# Tuning a nanobody against ribosomal protein eL22

The target, large ribosomal subunit protein eL22 from Digenea: MVVATAQKKKPQKPSGKKKQVHRFTIGCAPKVIDEDILDMVSLEKYLKERIKVNNKLNNLGKEVHIDHESNSVTVTANIPFSKRYLKYLTKKYLKRHKLRDFLRVVSKSKDSYELRFYNFETEDTDNEDED

The starting binder, a 122-residue nanobody: QVQLVESGGGLVQPGGSLRLSCAASGFTISDGLMGWYRQAPGKQRELVARFITEDLIFYADSVKGRFTISGDNAKNTVYLQMNSLKPEDTAVYYCNAIGKPDGHPRGLYEYWGQGTQVTVSS

A model of the two together, with the target as the first chain:
Amino acid sequence: MVVATAQKKKPQKPSGKKKQVHRFTIGCAPKVIDEDILDMVSLEKYLKERIKVNNKLNNLGKEVHIDHESNSVTVTANIPFSKRYLKYLTKKYLKRHKLRDFLRVVSKSKDSYELRFYNFETEDTDNEDED
Amino acid sequence: QVQLVESGGGLVQPGGSLRLSCAASGFTISDGLMGWYRQAPGKQRELVARFITEDLIFYADSVKGRFTISGDNAKNTVYLQMNSLKPEDTAVYYCNAIGKPDGHPRGLYEYWGQGTQVTVSS
Repeated sequence: MVVATAQKKKPQKPSGKKKQVHRFTIGCAPKVIDEDILDMVSLEKYLKERIKVNNKLNNLGKEVHIDHESNSVTVTANIPFSKRYLKYLTKKYLKRHKLRDFLRVVSKSKDSYELRFYNFETEDTDNEDED
Repeated sequence: QVQLVESGGGLVQPGGSLRLSCAASGFTISDGLMGWYRQAPGKQRELVARFITEDLIFYADSVKGRFTISGDNAKNTVYLQMNSLKPEDTAVYYCNAIGKPDGHPRGLYEYWGQGTQVTVSS
């Protein structure tokens, strides 16, 4: 199975500029926080183990730093690192912990994702594509 | 058609134990996120324990080491074993389920039981 090549990133700046710093945050929607089903320490550990640098695992060095707060994880990279790559890894984390049927990874801003429950239904709720 | 029926509440002295049960019908507990909440008089309802998988279980800090959530898939029942009970544990305890009910492959639903009273008093 091929790991997705989601390391594409925005174009590099012209020569003579300092290295771009990429900072992305994964947070949780209020309902996800209330249900306390995410362990941010566990997610941080997963990302530390699974993010590749120079196509190698466990090679973060000082190029990629990962921190967590109670309800979020932030990845700071001094190397090319795409937002899409972070989404891919986060989805794999959810699958590993059997949360994929319950949570989606939604882009909240240019530099962030939010873990959110799929929409809750009622017993007689119709589709959203009505007309 | 989904029902969550709690039982096992009651009056107990400090230091005692109780085991709460939540029998589910119309919902398969192994397919969902099962949990226990409690609400003390005048306070907001709070999550006590959340069962995601046997390897991923959450407990509130106030109950860690004293309470144990478990499930019996054959009986479709979730349990909360409460040991070393304190007066502060006095509350109505509610079973909660998040997932897809049997026969409904679309969507995500949330269900609550009626609650069972736990009173810890000397």

The site has two main parts. One is a mostly acidic stretch of the target, from E35 to D39. The other is a hydrophobic surface formed by I37, L99, F102, F117 and F120, with H97, K98 and the acidic E121 and E123 at its margins. The nanobody meets them with all three CDR loops and some framework residues, numbered here sequentially along the chain.

Every structure and binding effect below is a model prediction, not an experimental finding. Each variant is built on, and compared with, the working design, meaning the best one so far.

## The hydrophobic surface and its acidic neighbours

The first variant combines L33W in CDR1 with Y109E in CDR3, and the predicted verdict is a severely impaired binder. The binder's L33 rests against the target's I37, L99 and F102, while its Y109 lies along E121, T122 and E123. With both replaced, no reliable binding pose emerges. Tryptophan may crowd the hydrophobic surface and glutamate may be repelled by the acidic residues, but this variant cannot separate the two effects.

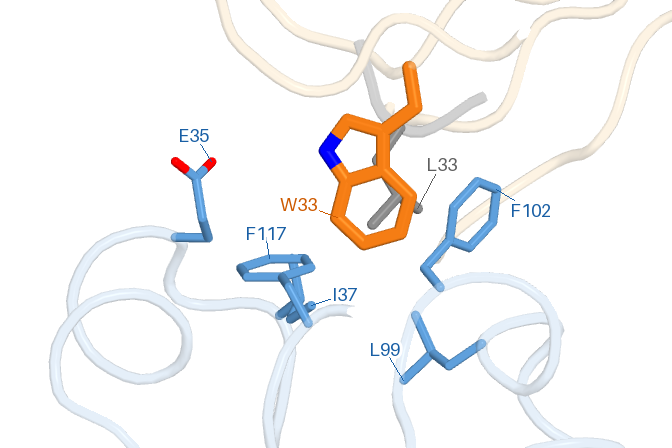
L33W beside the target's I37, L99 and F102, with the old side chain in gray, the new one in orange and target residues in blue. Here and below, any dashes link polar atoms that lie close in one sampled model; a bond that most other predictions lack is treated as absent in the text.

If R50Y is made in CDR2, the binder is expected to bind far worse. The arginine forms a salt bridge with the target's E35 and leans on I37, whereas the tyrosine variant finds no convincing pose. Tyrosine can supply a hydrophobic face but no positive charge, so the lost ion pair is a likely cause.

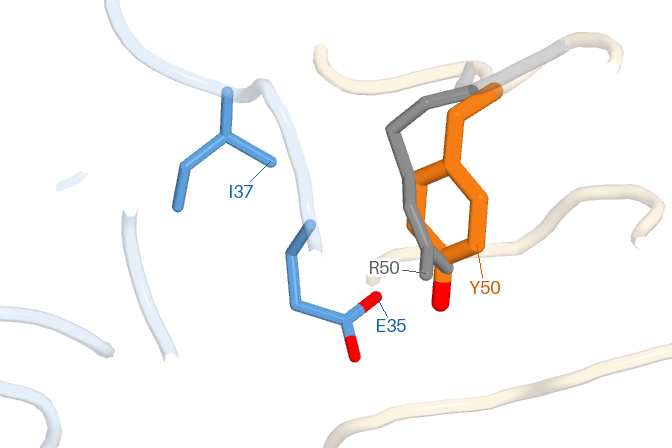
R50Y, laid onto the earlier design's pose, with the target's E35 and I37.

With H104E in CDR3, the binder is a weaker predicted hit than the working design. The histidine only grazes the target's E123, yet the pose becomes uncertain once it is replaced. Bringing one carboxylate near another may be costly even at the edge of an interface.

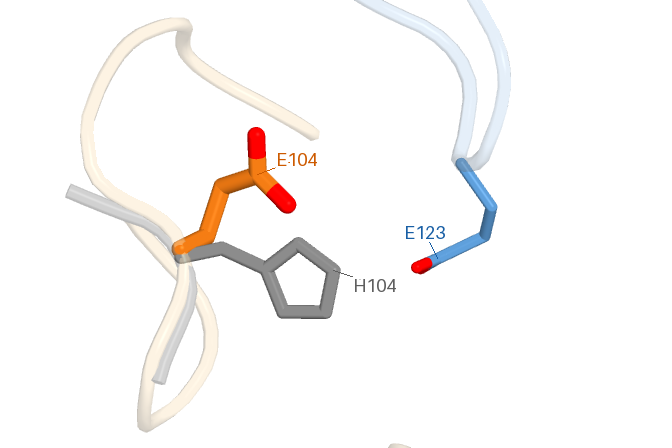
H104E, laid onto the earlier design's pose, with the target's E123.

The CDR1 variant D31W shows a large loss in computed affinity. The binder's D31 makes only glancing contact with the target's F102, but with tryptophan there the complex has no dependable pose. So small a contact does not explain so large an effect.

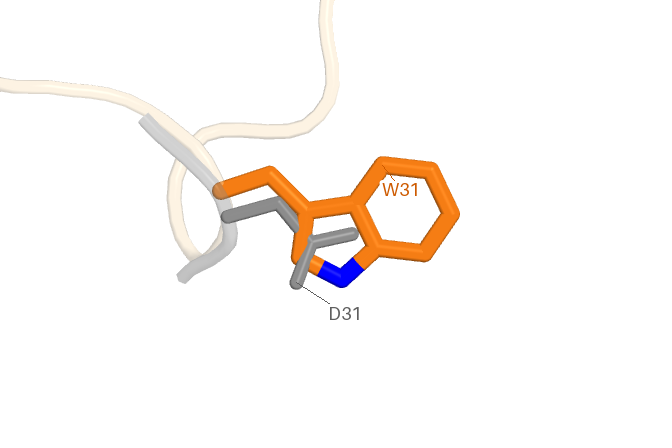
D31W, with no target residue close enough to be drawn.

For L33M, the predicted verdict is an impaired binder. Leucine's fit against the target's I37, L99 and F102 gives way to an uncertain pose. Methionine is similar in size and also hydrophobic, but it is unbranched and more flexible, which suggests that shape matters here.

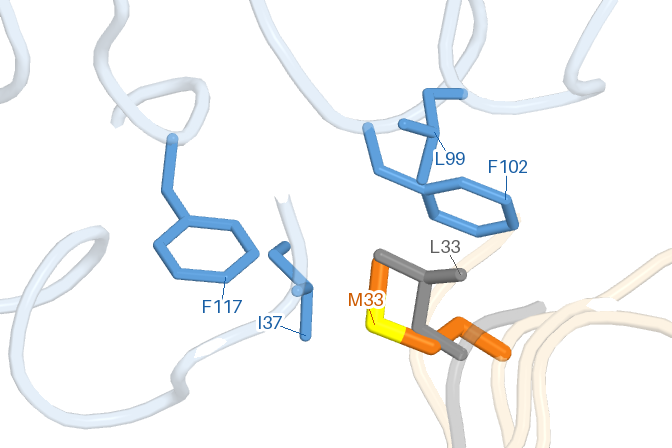
L33M with the target's I37, L99, F102 and F117.

Make L33F instead, and the binder is expected to bind much worse. Again, no trustworthy pose takes the place of leucine's contacts. A rigid, flat ring may be unable to settle between the target's I37, L99 and F102.

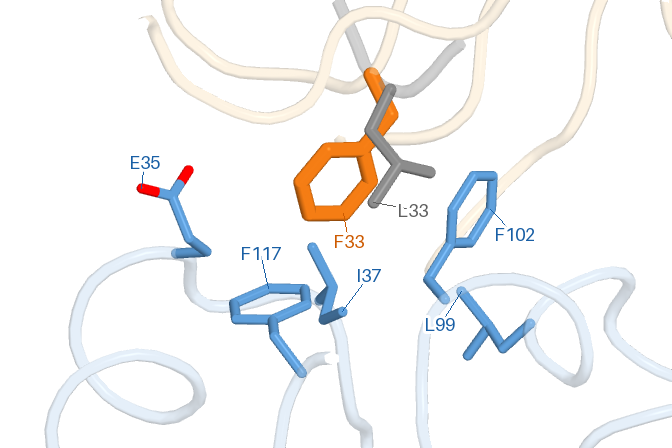
L33F with the target's E35, I37, L99, F102 and F117.

The binder with L33V is a far weaker predicted hit, also without a settled pose. Valine is shorter and may fail to reach the target residues that leucine touches. With larger, smaller and more flexible side chains all faring worse, this position appears to need leucine's particular length and branching. The starting sequence remains the working design.

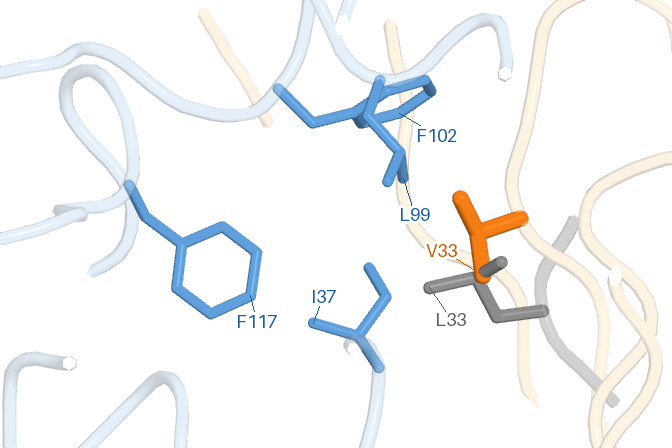
L33V with the target's I37, L99, F102 and F117.

## The rim and the base of CDR3

Variant L56I, in CDR2, brings essentially no change in computed affinity. Isoleucine sits against the target's H97 just as leucine does, although the binder's framework L47 loses its contact with the target's D36. This spot seems to accept either branching pattern, and leucine stays.

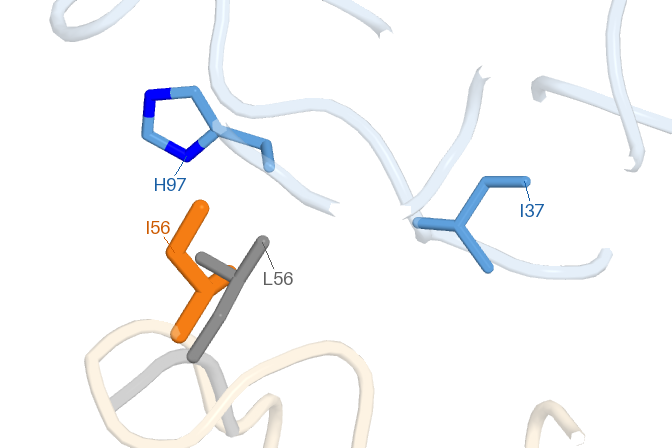
L56I with the target's I37 and H97.

For Y109I, the predicted verdict is an equivalent binder. Tyrosine's broad contact with the target's E121, T122 and E123 shrinks to a light touch on F120 and E121. Meanwhile, the binder's L108 gains a backbone-to-backbone hydrogen bond with the target's N119. The ring looks dispensable, perhaps because the new bond compensates, but the replacement is not kept.

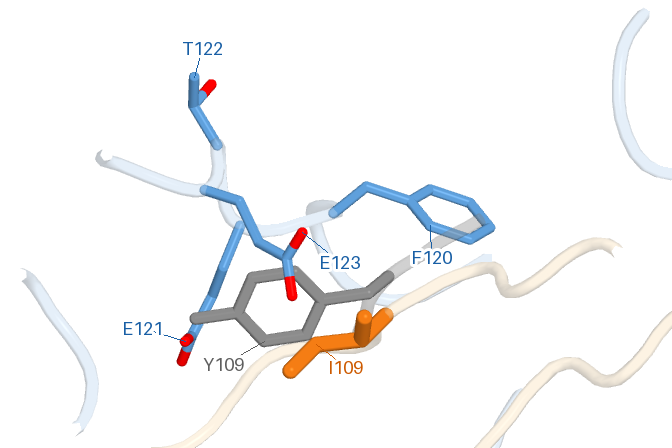
Y109I with the target's F120, E121, T122 and E123.

If I98Y and E110M are made together in CDR3, the binder is expected to bind about equally well. The binder's I98 touches the target's E35, F102, F117 and F120. Tyrosine keeps E35 and F102, adds a hydrogen bond to E35 and reaches I37, but leaves F117 and F120. At binder position 110, methionine gives up glutamate's salt bridge to the target's K31 and its contact with F120. It also removes a negative charge near E35, which it only brushes.

The pose shifts as well. The binder's F58 gains contacts with the target's I37, L38 and D39, while its T53 loses K98 and its L108 loses F102 and F120. Gains and losses seem to cancel, and neither replacement is carried forward.

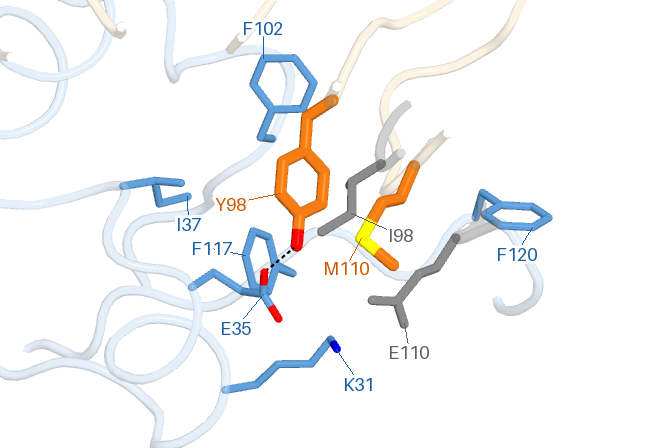
I98Y and E110M with the target's K31, E35, I37, F102, F117 and F120.

## CDR2 along the target's D36 loop

With F58N, the binder is a stronger predicted hit. Phenylalanine simply lies against the target's D36. Asparagine keeps that contact and hydrogen-bonds to the backbone of D36 and L38, while the binder's R50 gains a hydrogen bond to the backbone of the target's E35. Loops often leave backbone groups free to pair, and a small amide can satisfy them where a phenyl ring cannot, which probably explains the gain. F58N joins the working design.

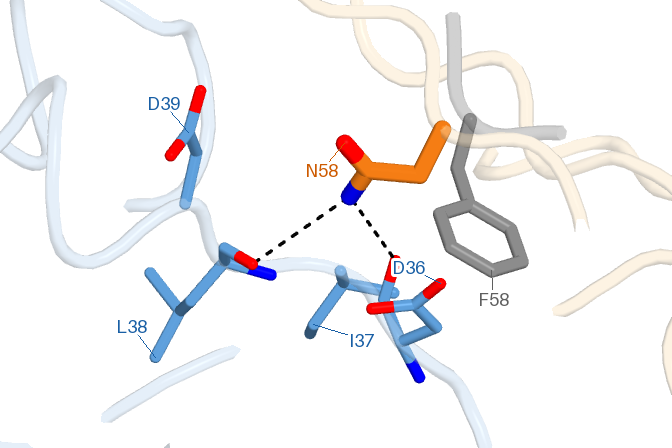
F58N with the target's D36, I37, L38 and D39.

Variant I52V shows a gain in computed affinity. Valine is one carbon smaller than isoleucine but still touches the target's I37 and L99. Nearby, the binder's L33 now reaches the target's F117, and its R50 settles against D36. Trimming the side chain may let the surfaces sit closer together. I52V is carried forward too.

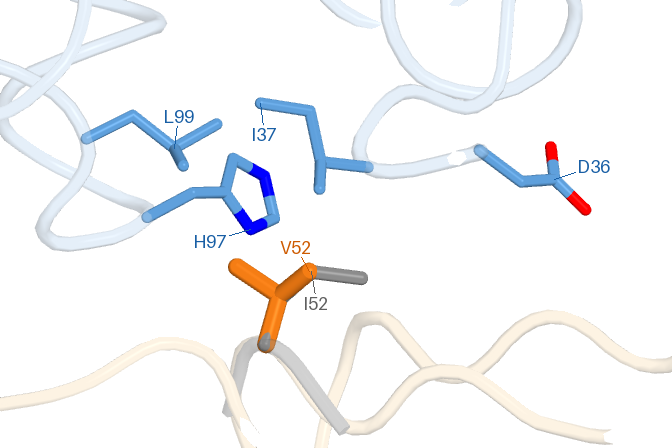
I52V with the target's D36, I37, H97 and L99.

## CDR3 and the target's tail

For Y109K, the predicted verdict is an equivalent binder. In the current working design, the tyrosine rests only on the target's E121. Lysine skims F120 and E121 without forming a salt bridge. The binder's L108 gains the backbone hydrogen bond to the target's N119, while its E110 loses contact with F120. A positive charge near acidic residues is apparently not enough by itself, and the working design is unchanged.

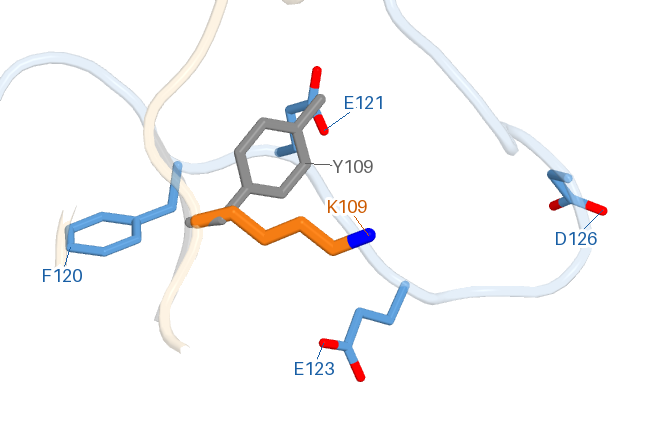
Y109K with the target's F120, E121, E123 and D126.

If P101L and Y109K are made together, the binder is expected to bind better. The binder's P101 has no lasting contact with the target, whereas leucine rests against E121, and K109 now forms a salt bridge with that same glutamate. The binder's K100 also gains a salt bridge with the target's D101, and its R106 meets Y118, although L33 loses F117.

Since Y109K alone makes little difference, P101L appears to tip the balance, perhaps because removing proline's backbone constraint lets CDR3 bring its lysines into position. P101L is not tried alone, so the gain may require both. The pair enters the working design.

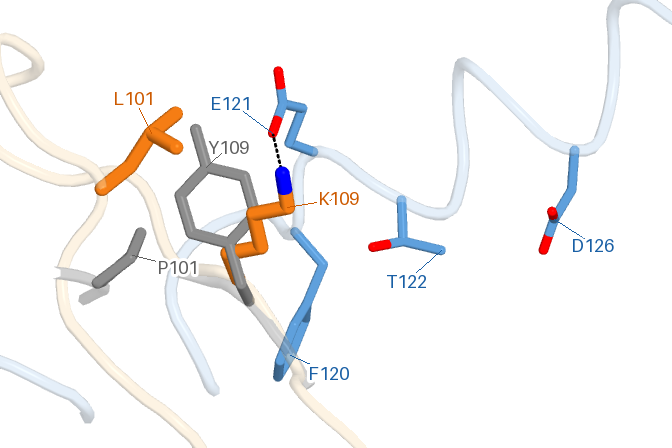
P101L and Y109K with the target's F120, E121, T122 and D126.

The binder with L108E is a weaker predicted hit. This CDR3 leucine nestles among the target's F102, F117, Y118 and F120, and its backbone pairs with that of N119 and E121. Glutamate keeps the other aromatic contacts but loses F102, and the backbone pairing gives way to hydrogen bonds with the main chain of Y118 and N119. The binder's T53 also gains a hydrogen bond to the target's H97. These new bonds probably cannot repay the cost of placing a charge among aromatic rings, so leucine stays.

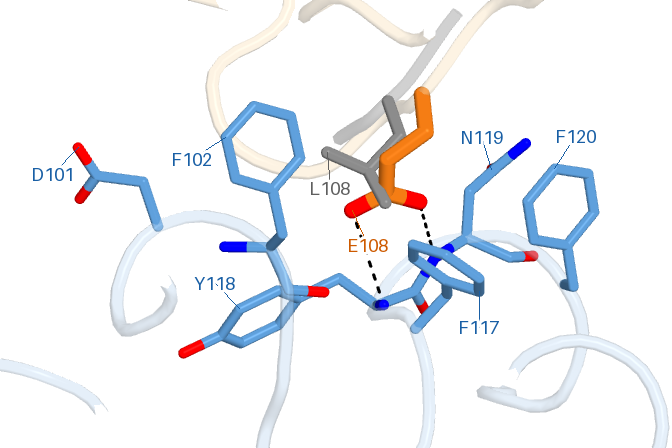
L108E with the target's D101, F102, F117, Y118, N119 and F120.

## Around the target's H97 and E35

Variant T53L, in CDR2, shows a loss in computed affinity. Threonine touches the target's H97 and K98, but leucine holds only K98. Although the binder's L33 regains the target's F117, a small polar side chain seems to suit this polar edge better than a larger hydrophobic one. Threonine is retained.

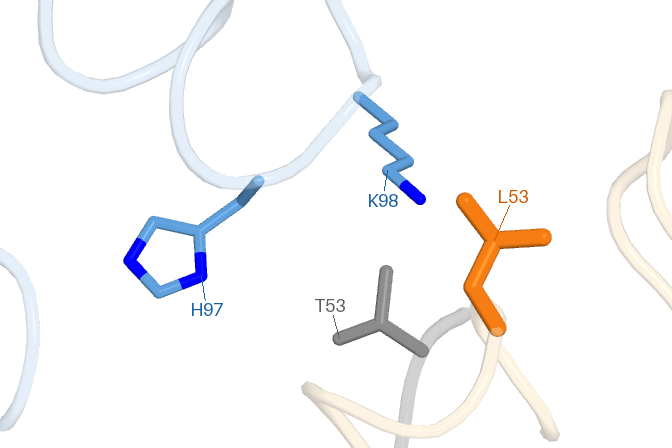
T53L with the target's H97 and K98.

For E110A, the predicted verdict is an equivalent binder. The binder's glutamate forms a salt bridge with the target's K31, but it also sits close to the like-charged E35. Alanine drops both interactions and still touches F120. The attraction and repulsion may roughly cancel, and the working design keeps E110.

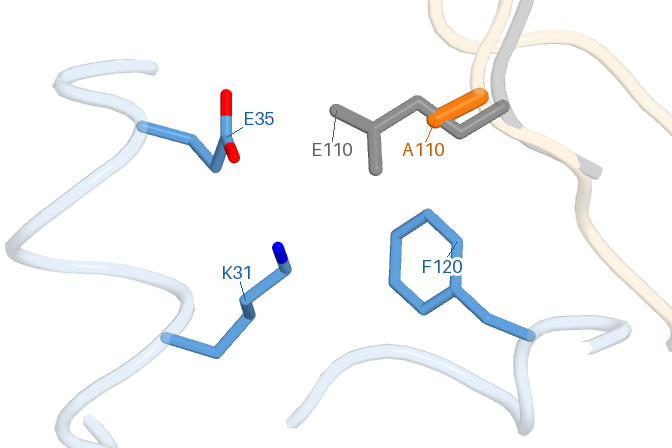
E110A with the target's K31, E35 and F120.

If I98R is made, the binder is expected to bind far worse. The binder's isoleucine sits against the target's E35, F102, F117 and F120, and the arginine variant has no credible pose. Arginine could in principle pair with E35, but most of its neighbours would be hydrophobic. Tyrosine is tolerated here alongside E110M, so charge is a likelier problem than bulk alone.

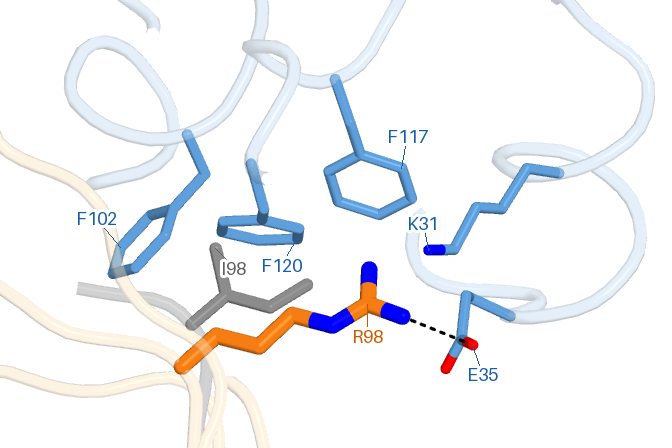
I98R with the target's K31, E35, F102, F117 and F120.

## What the target wants

The best design overall carries I52V, F58N, P101L and Y109K. It is predicted to bind far better than the starting nanobody, with a confidently modelled interface.

Its sequence: QVQLVESGGGLVQPGGSLRLSCAASGFTISDGLMGWYRQAPGKQRELVARFVTEDLINYADSVKGRFTISGDNAKNTVYLQMNSLKPEDTAVYYCNAIGKLDGHPRGLKEYWGQGTQVTVSS

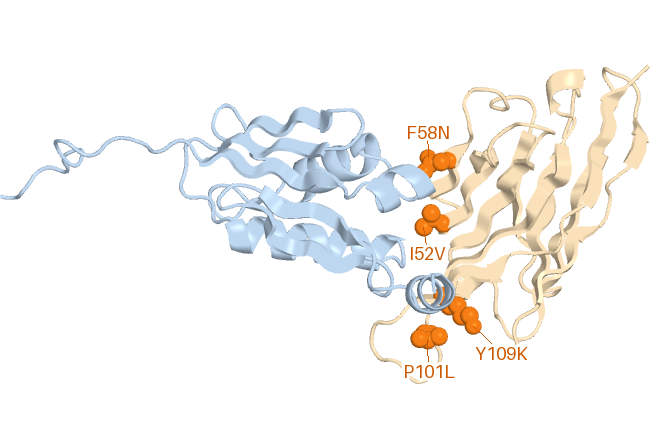
The final complex, with the target in pale blue, the binder in pale orange and the side chains that differ from the start as orange spheres.

Against the target's hydrophobic surface, the predictions favor closely fitting aliphatic side chains on the binder: leucine at 33 and 108, isoleucine at 98 and the smaller valine at 52. Along the target's acidic stretch, they favor the binder's R50 paired with E35 and an asparagine at 58 that bonds to the loop backbone. In CDR3, they favor L101 together with K109, an arrangement in which the binder's K109 and K100 reach the target's E121 and D101. Binder position 53 prefers threonine to leucine, while 56 and 110 allow some variation, as does 109 on its own.

The predictions argue against reshaping the binder's L33, giving up R50, putting charge at 98 or 108, or adding an acid at 104 near the target's acidic tail. They also warn against tryptophan at binder position 31, a reminder that a residue with little contact is not necessarily free to change.